# Side-chain substitutions in a nanobody against a PemK/MazF toxin

The binder covered a surface of strands and adjoining loops on a type II toxin-antitoxin system PemK/MazF family toxin from Eubacteriales, where aromatic and aliphatic side chains lay among charged ones. All structures and binding effects described here were computed, and none should be taken as an experimental result.

Target sequence: MKRGQIYYVRSNYREEGSEQRGGRPAVIVSNDKNNANSNTVEVVYMTTKPKTDLPTHVYIESALRPSTLLCEQISTVSEERIGEWIGELTESEVQDLDIALAVSLGMKCGPGQLDTDTLEHLNNLQAELDRTKAELREAKSGPDYKLLYDQLIEKMLSR

Starting nanobody sequence: DVQLVESGGGLVQAGGSLGLSCAASGTLSGYYLMGWYRQAPGKQREMVATSPPNQPNLYADSAKGRFTISRDNAKNTVYLQMNSLKPEDTAVYYCNYLELDDDDYSSSYWGQGTQVTVSS

Structure prediction before any mutation:
């Protein structure tokens, strides 16, 4: 098992018979040295259900369905509960995971703790956020912002 | 319920090739993955290859470059083409079928296994 791999995590410790039910997809977040040397791993569960946009939620497409990682739901599980290998995070998704985990755990990450690509990604996201906030402020000061929104919603519903 | 029927196992000499197939039948989901796992005597079952429905195929390091997984969705069948076989590939090969329910939970089904023996 390697960090960033997506597995089906069972509620039962052992597979018996030809059918098994009651599992959830999760990504391995414990480091590779722990995964090789421990009977337990740390996982982050995911869901396909719509979720509030929180800094601890990470959208991914590398699972069976497009999913949201719930980085506030870190769990220690026995490796016997790790079932089928169903996917693997991209490098970009691992970077988003790292940021969300740091937020969830209250970790302060200095430049020396993140690689250069992760720091560039953070800077690009902050710049995009600043641009989006500026656009939103301009749109909210426009006289017809609410009217345009209402017209768009009405048009979408009439289809 | 899902039933899995594996075929194509047998005895082959080192350096040879072998093709496995696994057909799924019964009450099938429209959204599932299938994969191949193997278990050698005295070892734990390990993943060989997995074919997700909308993602690139995944291969164990031991299978990369030698094995190819493929799917025929019309027949609900997964194949494993094994080339450049080694004695270390000797194992029982199991087909896996995994489906995802609407509630983020799923059912996993396993075949009875097919023996692959690679002689030196």
């Amino acid at each position: 098992m390697k960090r960033g791999q997506i597995y089906y995590v069972r509620s039962n410790y052992r597979e018996e018979g030809s059918e098994q039910r009651g599992g959830r997809p999760a990504v391995i977040v414990s480091n590779d040295k722990n995964n090789a040397n421990s009977n337990t791993v740390e996982v982050v569960y995911m869901t396909t259900k719509p979720k509030t946009d929180l800094p601890t939620h990470v959208y991914i497409e590398s699972a069976l369905r497009p999913s949201t990682l719930l980085c506030e739901q870190i769990s220690t599980v026995s490796e016997e509960r790790i079932g089928e290998w169903i996917g693997e995070l991209t490098e970009s998704e691992v970077q988003d995971l790292d940021i969300a985990l740091a937020v969830s755990l209250g970790m302060k990450c200095g430049p020396g703790q993140l690689d250069t690509d992760t720091l560039e990604h953070l800077n690009n996201l902050q710049a995009e956020l600043d641009r989006t906030k500026a656009e939103l402020r301009e749109a909210k000061s426009g006289p017809d912002y609410k009217l345009l929104y209402d017209q768009l919603i009405e048009k979408m519903l009439s289809r | 319920d899902v039933q899995l029927v594996e075929s194509g196992g047998g005895l082959v000499q080192a350096g040879g090739s072998l093709g496995l197939s696994c057909a799924a039948s019964g009450t099938l989901s429209g959204y599932y993955l299938m994969g191949w796992y193997r278990q050698a005597p005295g070892k734990q079952r390990e993943m060989v290859a997995t074919s997700p429905p909308n993602q690139p195929n995944l291969y164990a390091d031991s299978a990369k470059g030698r094995f190819t997984i493929s799917r025929d969705n019309a027949k609900n069948t997964v194949y494993l083409q094994m080339n450049s076989l080694k004695p270390e590939d000797t194992a029982v090969y199991y087909c896996n079928y995994l489906e995802l329910d609407d509630d983020d939970y799923s059912s996993s089904y396993w075949g009875q296994g097919t023996q692959v023996t690679v002689s030196s």

Numbering is sequential along each chain, rather than by an antibody scheme. Initially, the binder's CDR1 met target Leu64 and Arg65, CDR2 and nearby framework met Trp85, and CDR3 reached Tyr8 and Glu84. Each candidate was made from, and compared with, the best design so far, called the template.

## S106V

S106V was predicted to bind more tightly and became the template. In CDR3, Ser106 had touched and hydrogen-bonded to target Tyr8. Valine kept the touch, reached Arg24 and Pro25, and formed a backbone hydrogen bond with Gly23. A small nonpolar branch probably suited these ring surfaces better than a hydroxyl.

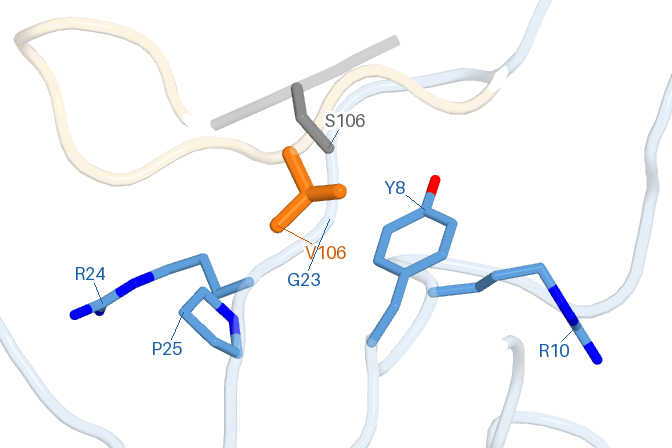
S106V near target Tyr8, Gly23, Arg24 and Pro25, with the old side chain gray, the new one orange and target residues blue. In every panel, a dashed line is a polar contact in that particular model; the discussion ignores those that don't recur across predictions.

## L33I

The predicted effect of L33I was negative, so leucine stayed. Both side chains at this CDR1 position rested against target Leu64 and Ile86. The contacts did not explain the loss, although isoleucine's branch nearer the backbone may have fitted less comfortably.

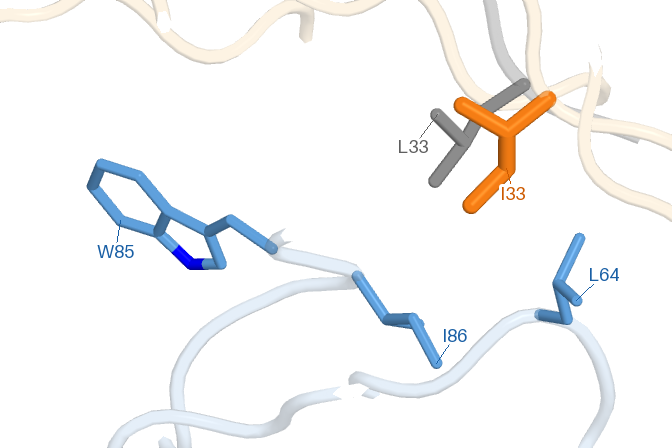
L33I beside target Leu64, Trp85 and Ile86.

## Y31F

Y31F left predicted binding about the same and was not adopted. Either ring lay against target Arg65, suggesting that the hydroxyl of this CDR1 tyrosine contributed little.

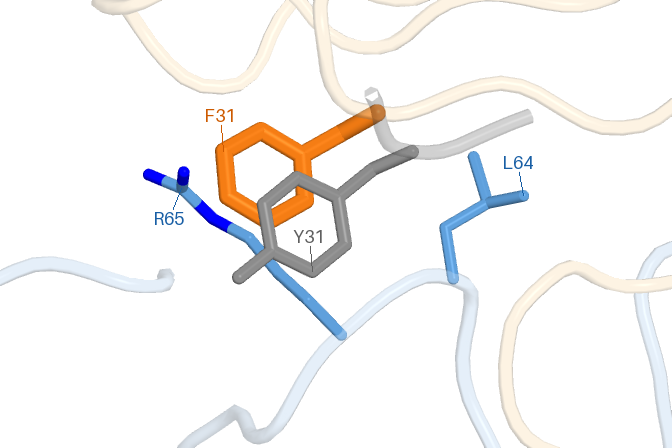
Y31F beside target Leu64 and Arg65.

## P52F

P52F was predicted to diminish binding greatly and was discarded. Pro52 in CDR2 had only grazed target Ile86, and the phenylalanine variant could not be placed reliably. A bulky ring may have crowded the site, or the loop may have needed proline's rigidity.

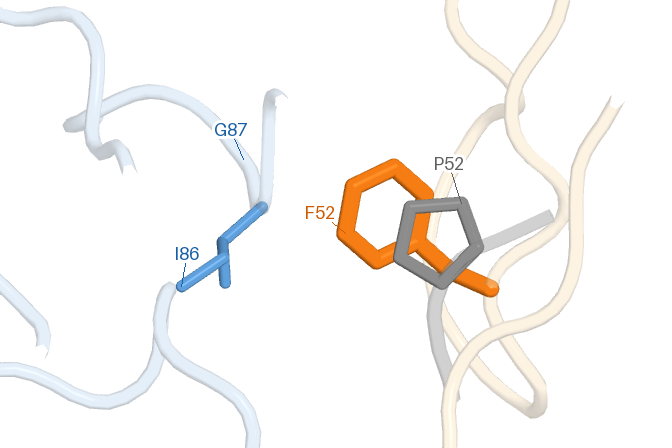
P52F overlaid on the template's pose, near target Ile86 and Gly87.

## Y32A

With Y32A, the nanobody was predicted to bind more weakly, and tyrosine was retained. This CDR1 position only brushed target Leu64 before and after. Elsewhere, binder Tyr37 lost its hydrogen bond to the target's Trp85 backbone and binder Leu58 left target Gly87, so the ring may have supported the interface indirectly.

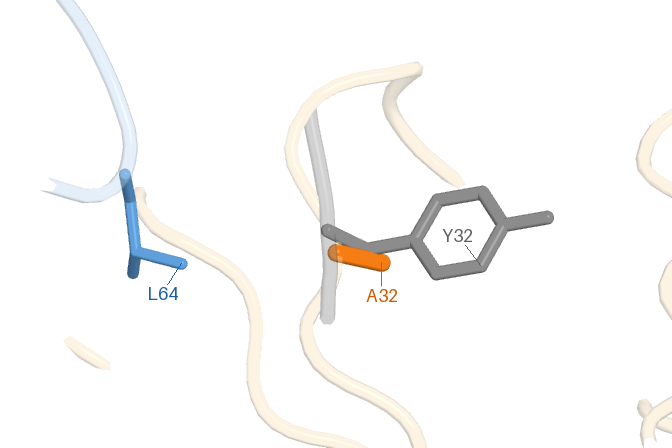
Y32A near target Leu64.

## N96K

N96K had a negative predicted effect and was dropped. Asn96, at the base of CDR3, had made marginal contact with target Glu84. Lysine might seem a natural partner for that acid, but the modelled pose was too uncertain to interpret.

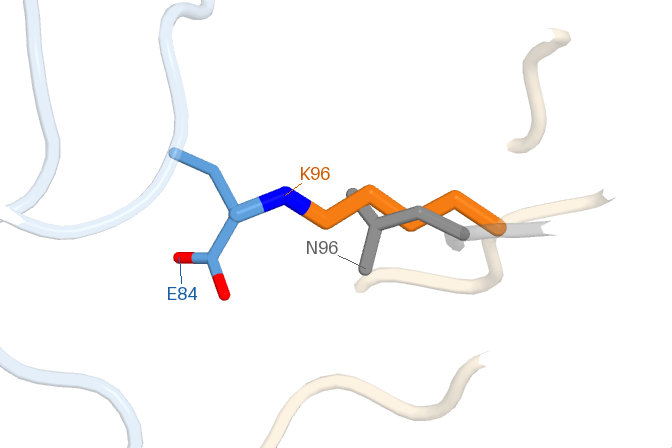
N96K near target Glu84.

## L100Q

L100Q was predicted to boost binding greatly and joined the template. Leu100 in CDR3 had contacted target Pro25, Leu64 and Arg65; glutamine kept Leu64 and Arg65, while the backbone of binder Asp101 gained a hydrogen bond to Arg65. A flexible, polar side chain perhaps suited this partly charged patch and let the loop settle.

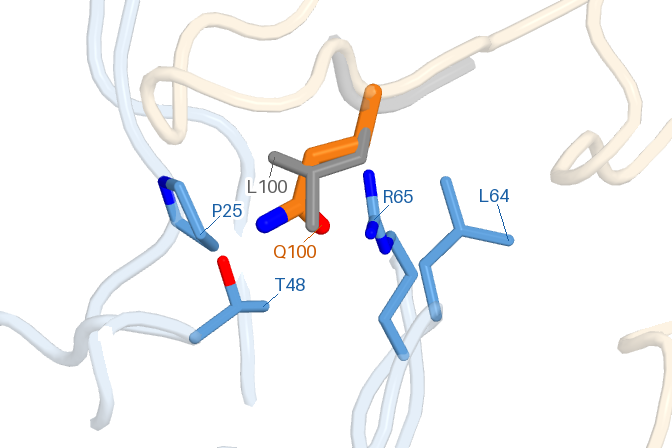
L100Q among target Pro25, Thr48, Leu64 and Arg65.

## D101W/D104E

Predicted binding hardly moved with D101W/D104E, and neither CDR3 substitution was kept. Position 101 exchanged its backbone hydrogen bond to target Arg65 for contact with Arg21. Position 104 gave up hydrogen bonds to target Thr47 and Thr48 and leaned on Arg24. Binder Asp103 took over bonding to Thr48, possibly compensating.

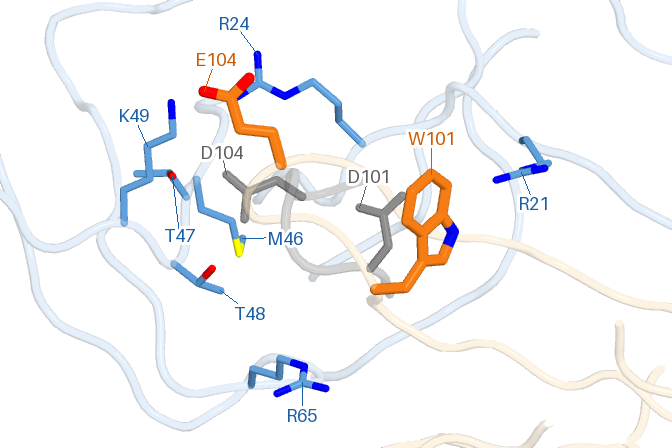
D101W/D104E with target Arg21, Arg24, Thr47, Thr48 and Arg65.

## L33I/Q100F

L33I/Q100F was predicted to bind far more weakly and was set aside. The original residues had flanked target Leu64, also touching Ile86 and Arg65 respectively, but the variant had no dependable pose. L33I alone had cost less on an earlier template, which cast suspicion on phenylalanine without isolating it.

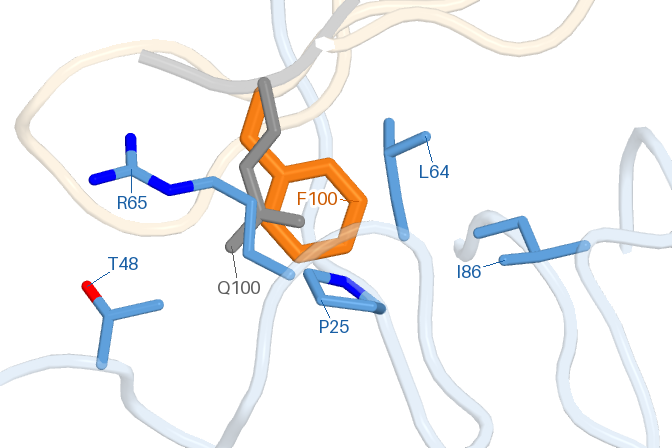
Q100F overlaid on the template's pose, near target Pro25, Thr48, Leu64 and Arg65.

## P53V/D102I

The predicted effect of P53V/D102I was neutral, leaving the template unchanged. In CDR2, valine lost proline's contact with target Leu64. In CDR3, isoleucine gave up aspartate's salt bridge to target Arg65, while its backbone bonded to Thr48. The lost contacts were apparently dispensable or offset by new ones.

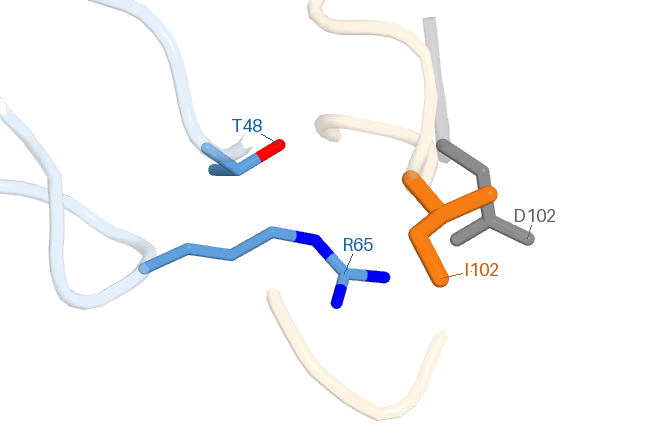
D102I near target Thr48 and Arg65.

## L98I

L98I made no appreciable difference to predicted binding and was not retained. Both isomers at this CDR3 position touched target Glu84, so the site seemed tolerant of either branching pattern.

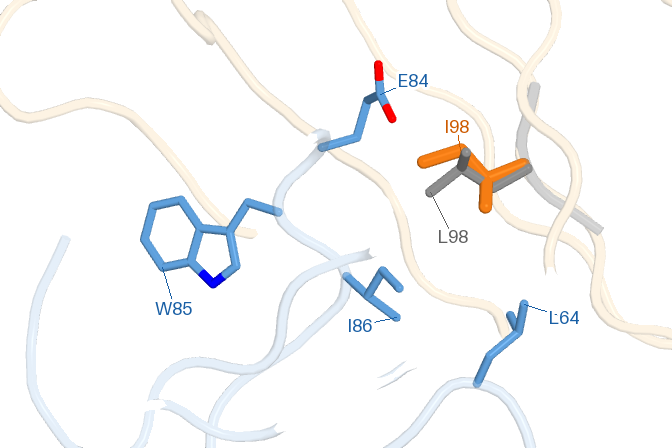
L98I near target Leu64, Glu84, Trp85 and Ile86.

## L58K/S108N

L58K/S108N was predicted to bind much more tightly, and both substitutions entered the template. In CDR2, lysine kept leucine's contact with target Trp85 but not Gly87. In CDR3, asparagine, like serine, touched target Tyr8 and hydrogen-bonded to Glu84. Binder Thr50 and Pro52 now met Trp85 in place of Tyr37 and Met47, and binder Tyr31 regained target Leu64. Lysine's long chain and positive charge can suit a tryptophan ring, but neither substitution could be credited alone.

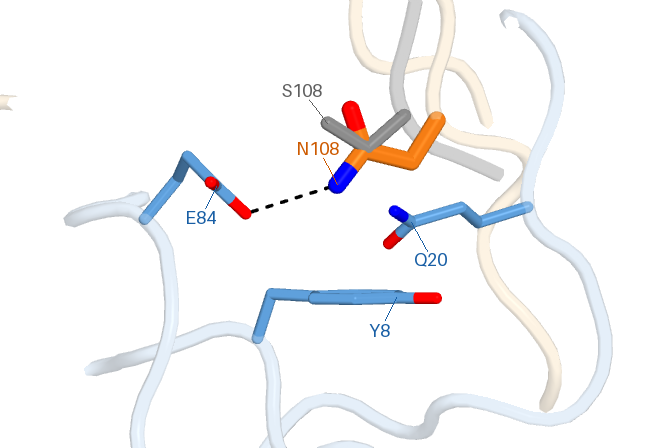
S108N beside target Tyr8, Gln20 and Glu84.

## D104E

D104E alone left predicted binding essentially unchanged, so aspartate stayed. It had formed a salt bridge with target Arg24 and hydrogen bonds to Thr47 and Thr48, whereas the longer glutamate simply rested against Arg24. Binder Asp103 bonded to both threonines through its backbone, again suggesting an adaptable loop.

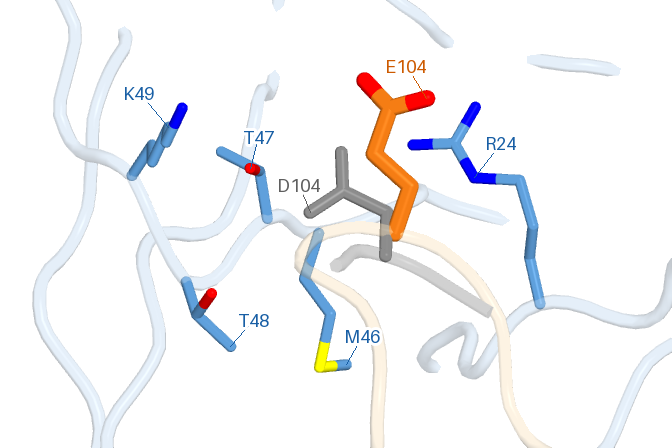
D104E among target Arg24, Thr47, Thr48 and Lys49.

## Q55L

Q55L was predicted to diminish binding and was not carried forward. Gln55 in CDR2 had hydrogen-bonded to the backbone of target Ser62 and Glu88. Leucine touched Ser62 and kept contact with Gly87, but it had no amide to satisfy those backbone groups, a likely reason for the loss.

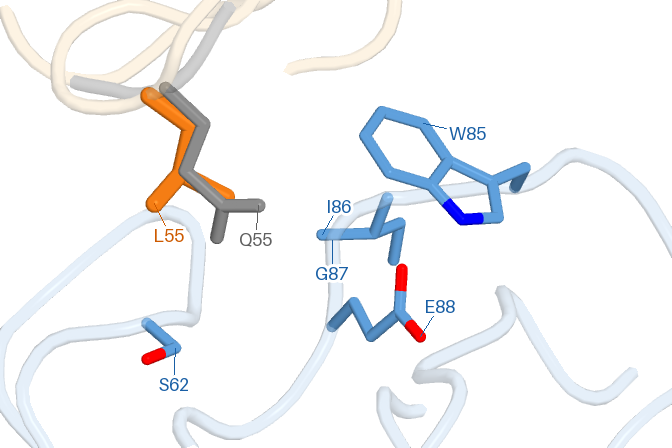
Q55L near target Ser62, Gly87 and Glu88.

## K58F

The predicted effect of K58F was strongly negative, and lysine remained. Phenylalanine still met target Trp85, but binder Tyr31 and Val106 both lost target Leu64. The rigid ring may have shifted the nanobody, a cost that new CDR3 salt bridges did not repay.

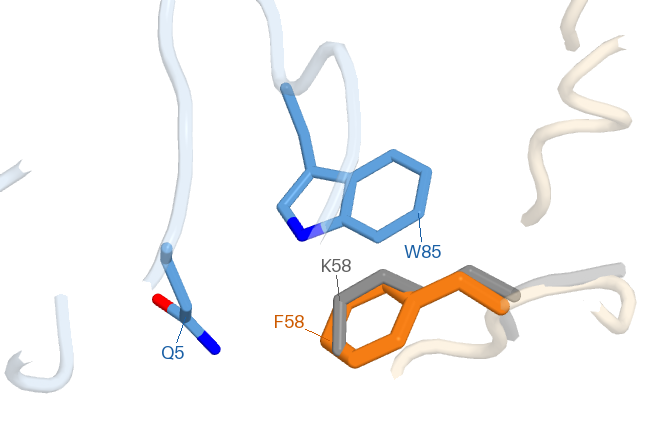
K58F beside target Gln5 and Trp85.

## P52Y/E99I

P52Y/E99I was predicted to bind much more weakly and was rejected. Tyrosine added target Ile86 to proline's Trp85 contact, while isoleucine in CDR3 lost glutamate's faint contact with target Leu64. Binder Thr50 also left Trp85, and binder Gln100 left Leu64. The result echoed P52F, although E99I may have contributed.

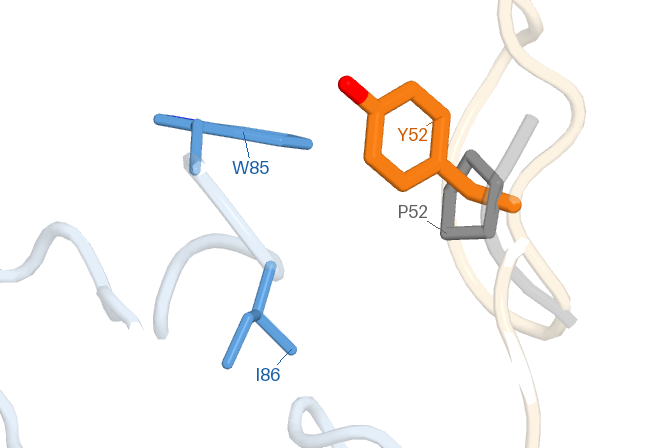
P52Y beside target Trp85 and Ile86.

## K58V/Q100Y

K58V/Q100Y was predicted to diminish binding sharply, so the template stood. Valine still touched target Trp85, and tyrosine added Pro25 and Thr48 to glutamine's contacts with Leu64 and Arg65. However, binder Asp101 lost its backbone bond to Arg65 and binder Tyr31 left Leu64. Either substitution could have been responsible.

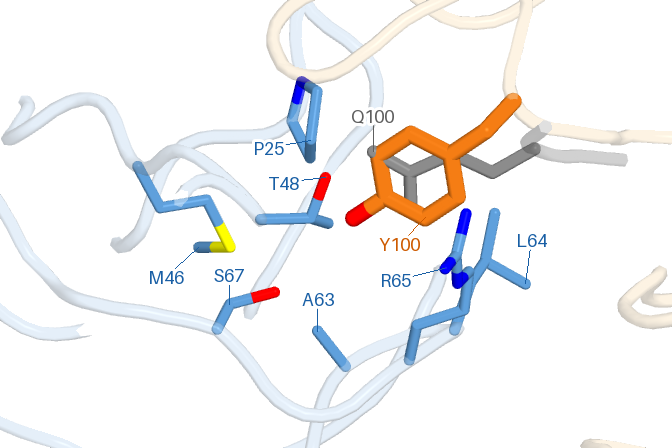
Q100Y among target Pro25, Thr48, Leu64 and Arg65.

## Y31F on the updated template

Y31F again had a neutral predicted effect and was not kept. Both rings now contacted target Leu64 as well as Arg65, and the hydroxyl still appeared unnecessary.

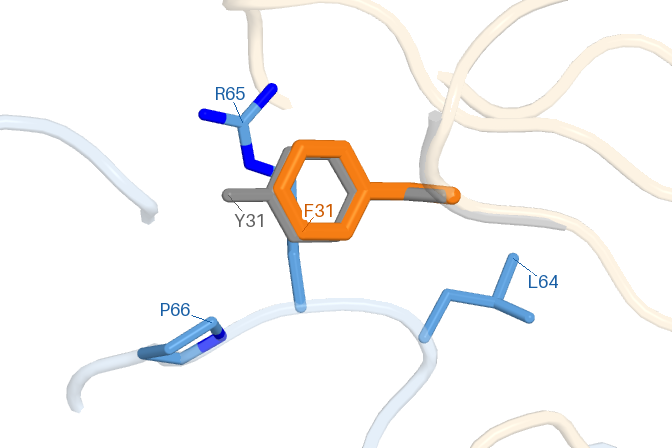
Y31F beside target Leu64, Arg65 and Pro66.

## The resulting design

The best design carried L58K/L100Q/S106V/S108N. It was predicted to bind far more tightly than the starting nanobody, with a confidently modelled interface.

Final sequence: DVQLVESGGGLVQAGGSLGLSCAASGTLSGYYLMGWYRQAPGKQREMVATSPPNQPNKYADSAKGRFTISRDNAKNTVYLQMNSLKPEDTAVYYCNYLEQDDDDYVSNYWGQGTQVTVSS

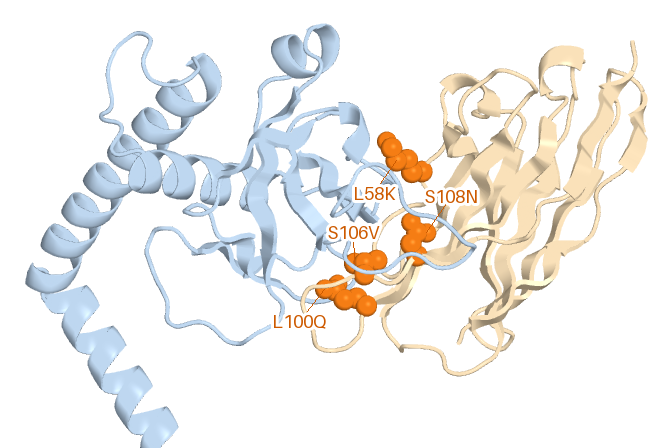
The whole final complex, with the target pale blue, the binder pale orange and side chains differing from the start shown as orange spheres.

## What the predictions favored

Around target Leu64 and Arg65, the predictions favored leucine at binder position 33 and glutamine at 100, with either tyrosine or phenylalanine at 31 and a supporting tyrosine at 32. Target Tyr8 and Pro25 suited a small, nonpolar valine at 106. Near target Trp85, they favored compact proline at 52 and flexible lysine at 58, the latter gained together with asparagine at 108, which bonded to target Glu84. The target backbone at Ser62 and Glu88 called for a hydrogen-bonding side chain such as glutamine at 55.

Binder positions 53, 98, 101, 102 and 104 tolerated the changes tried. The predictions argued against isoleucine at 33, alanine at 32, leucine at 55 and lysine at 96. Above all, every candidate with an aromatic ring at 52, 58 or 100 was predicted to bind far more weakly, though at 100 the ring was never tested alone.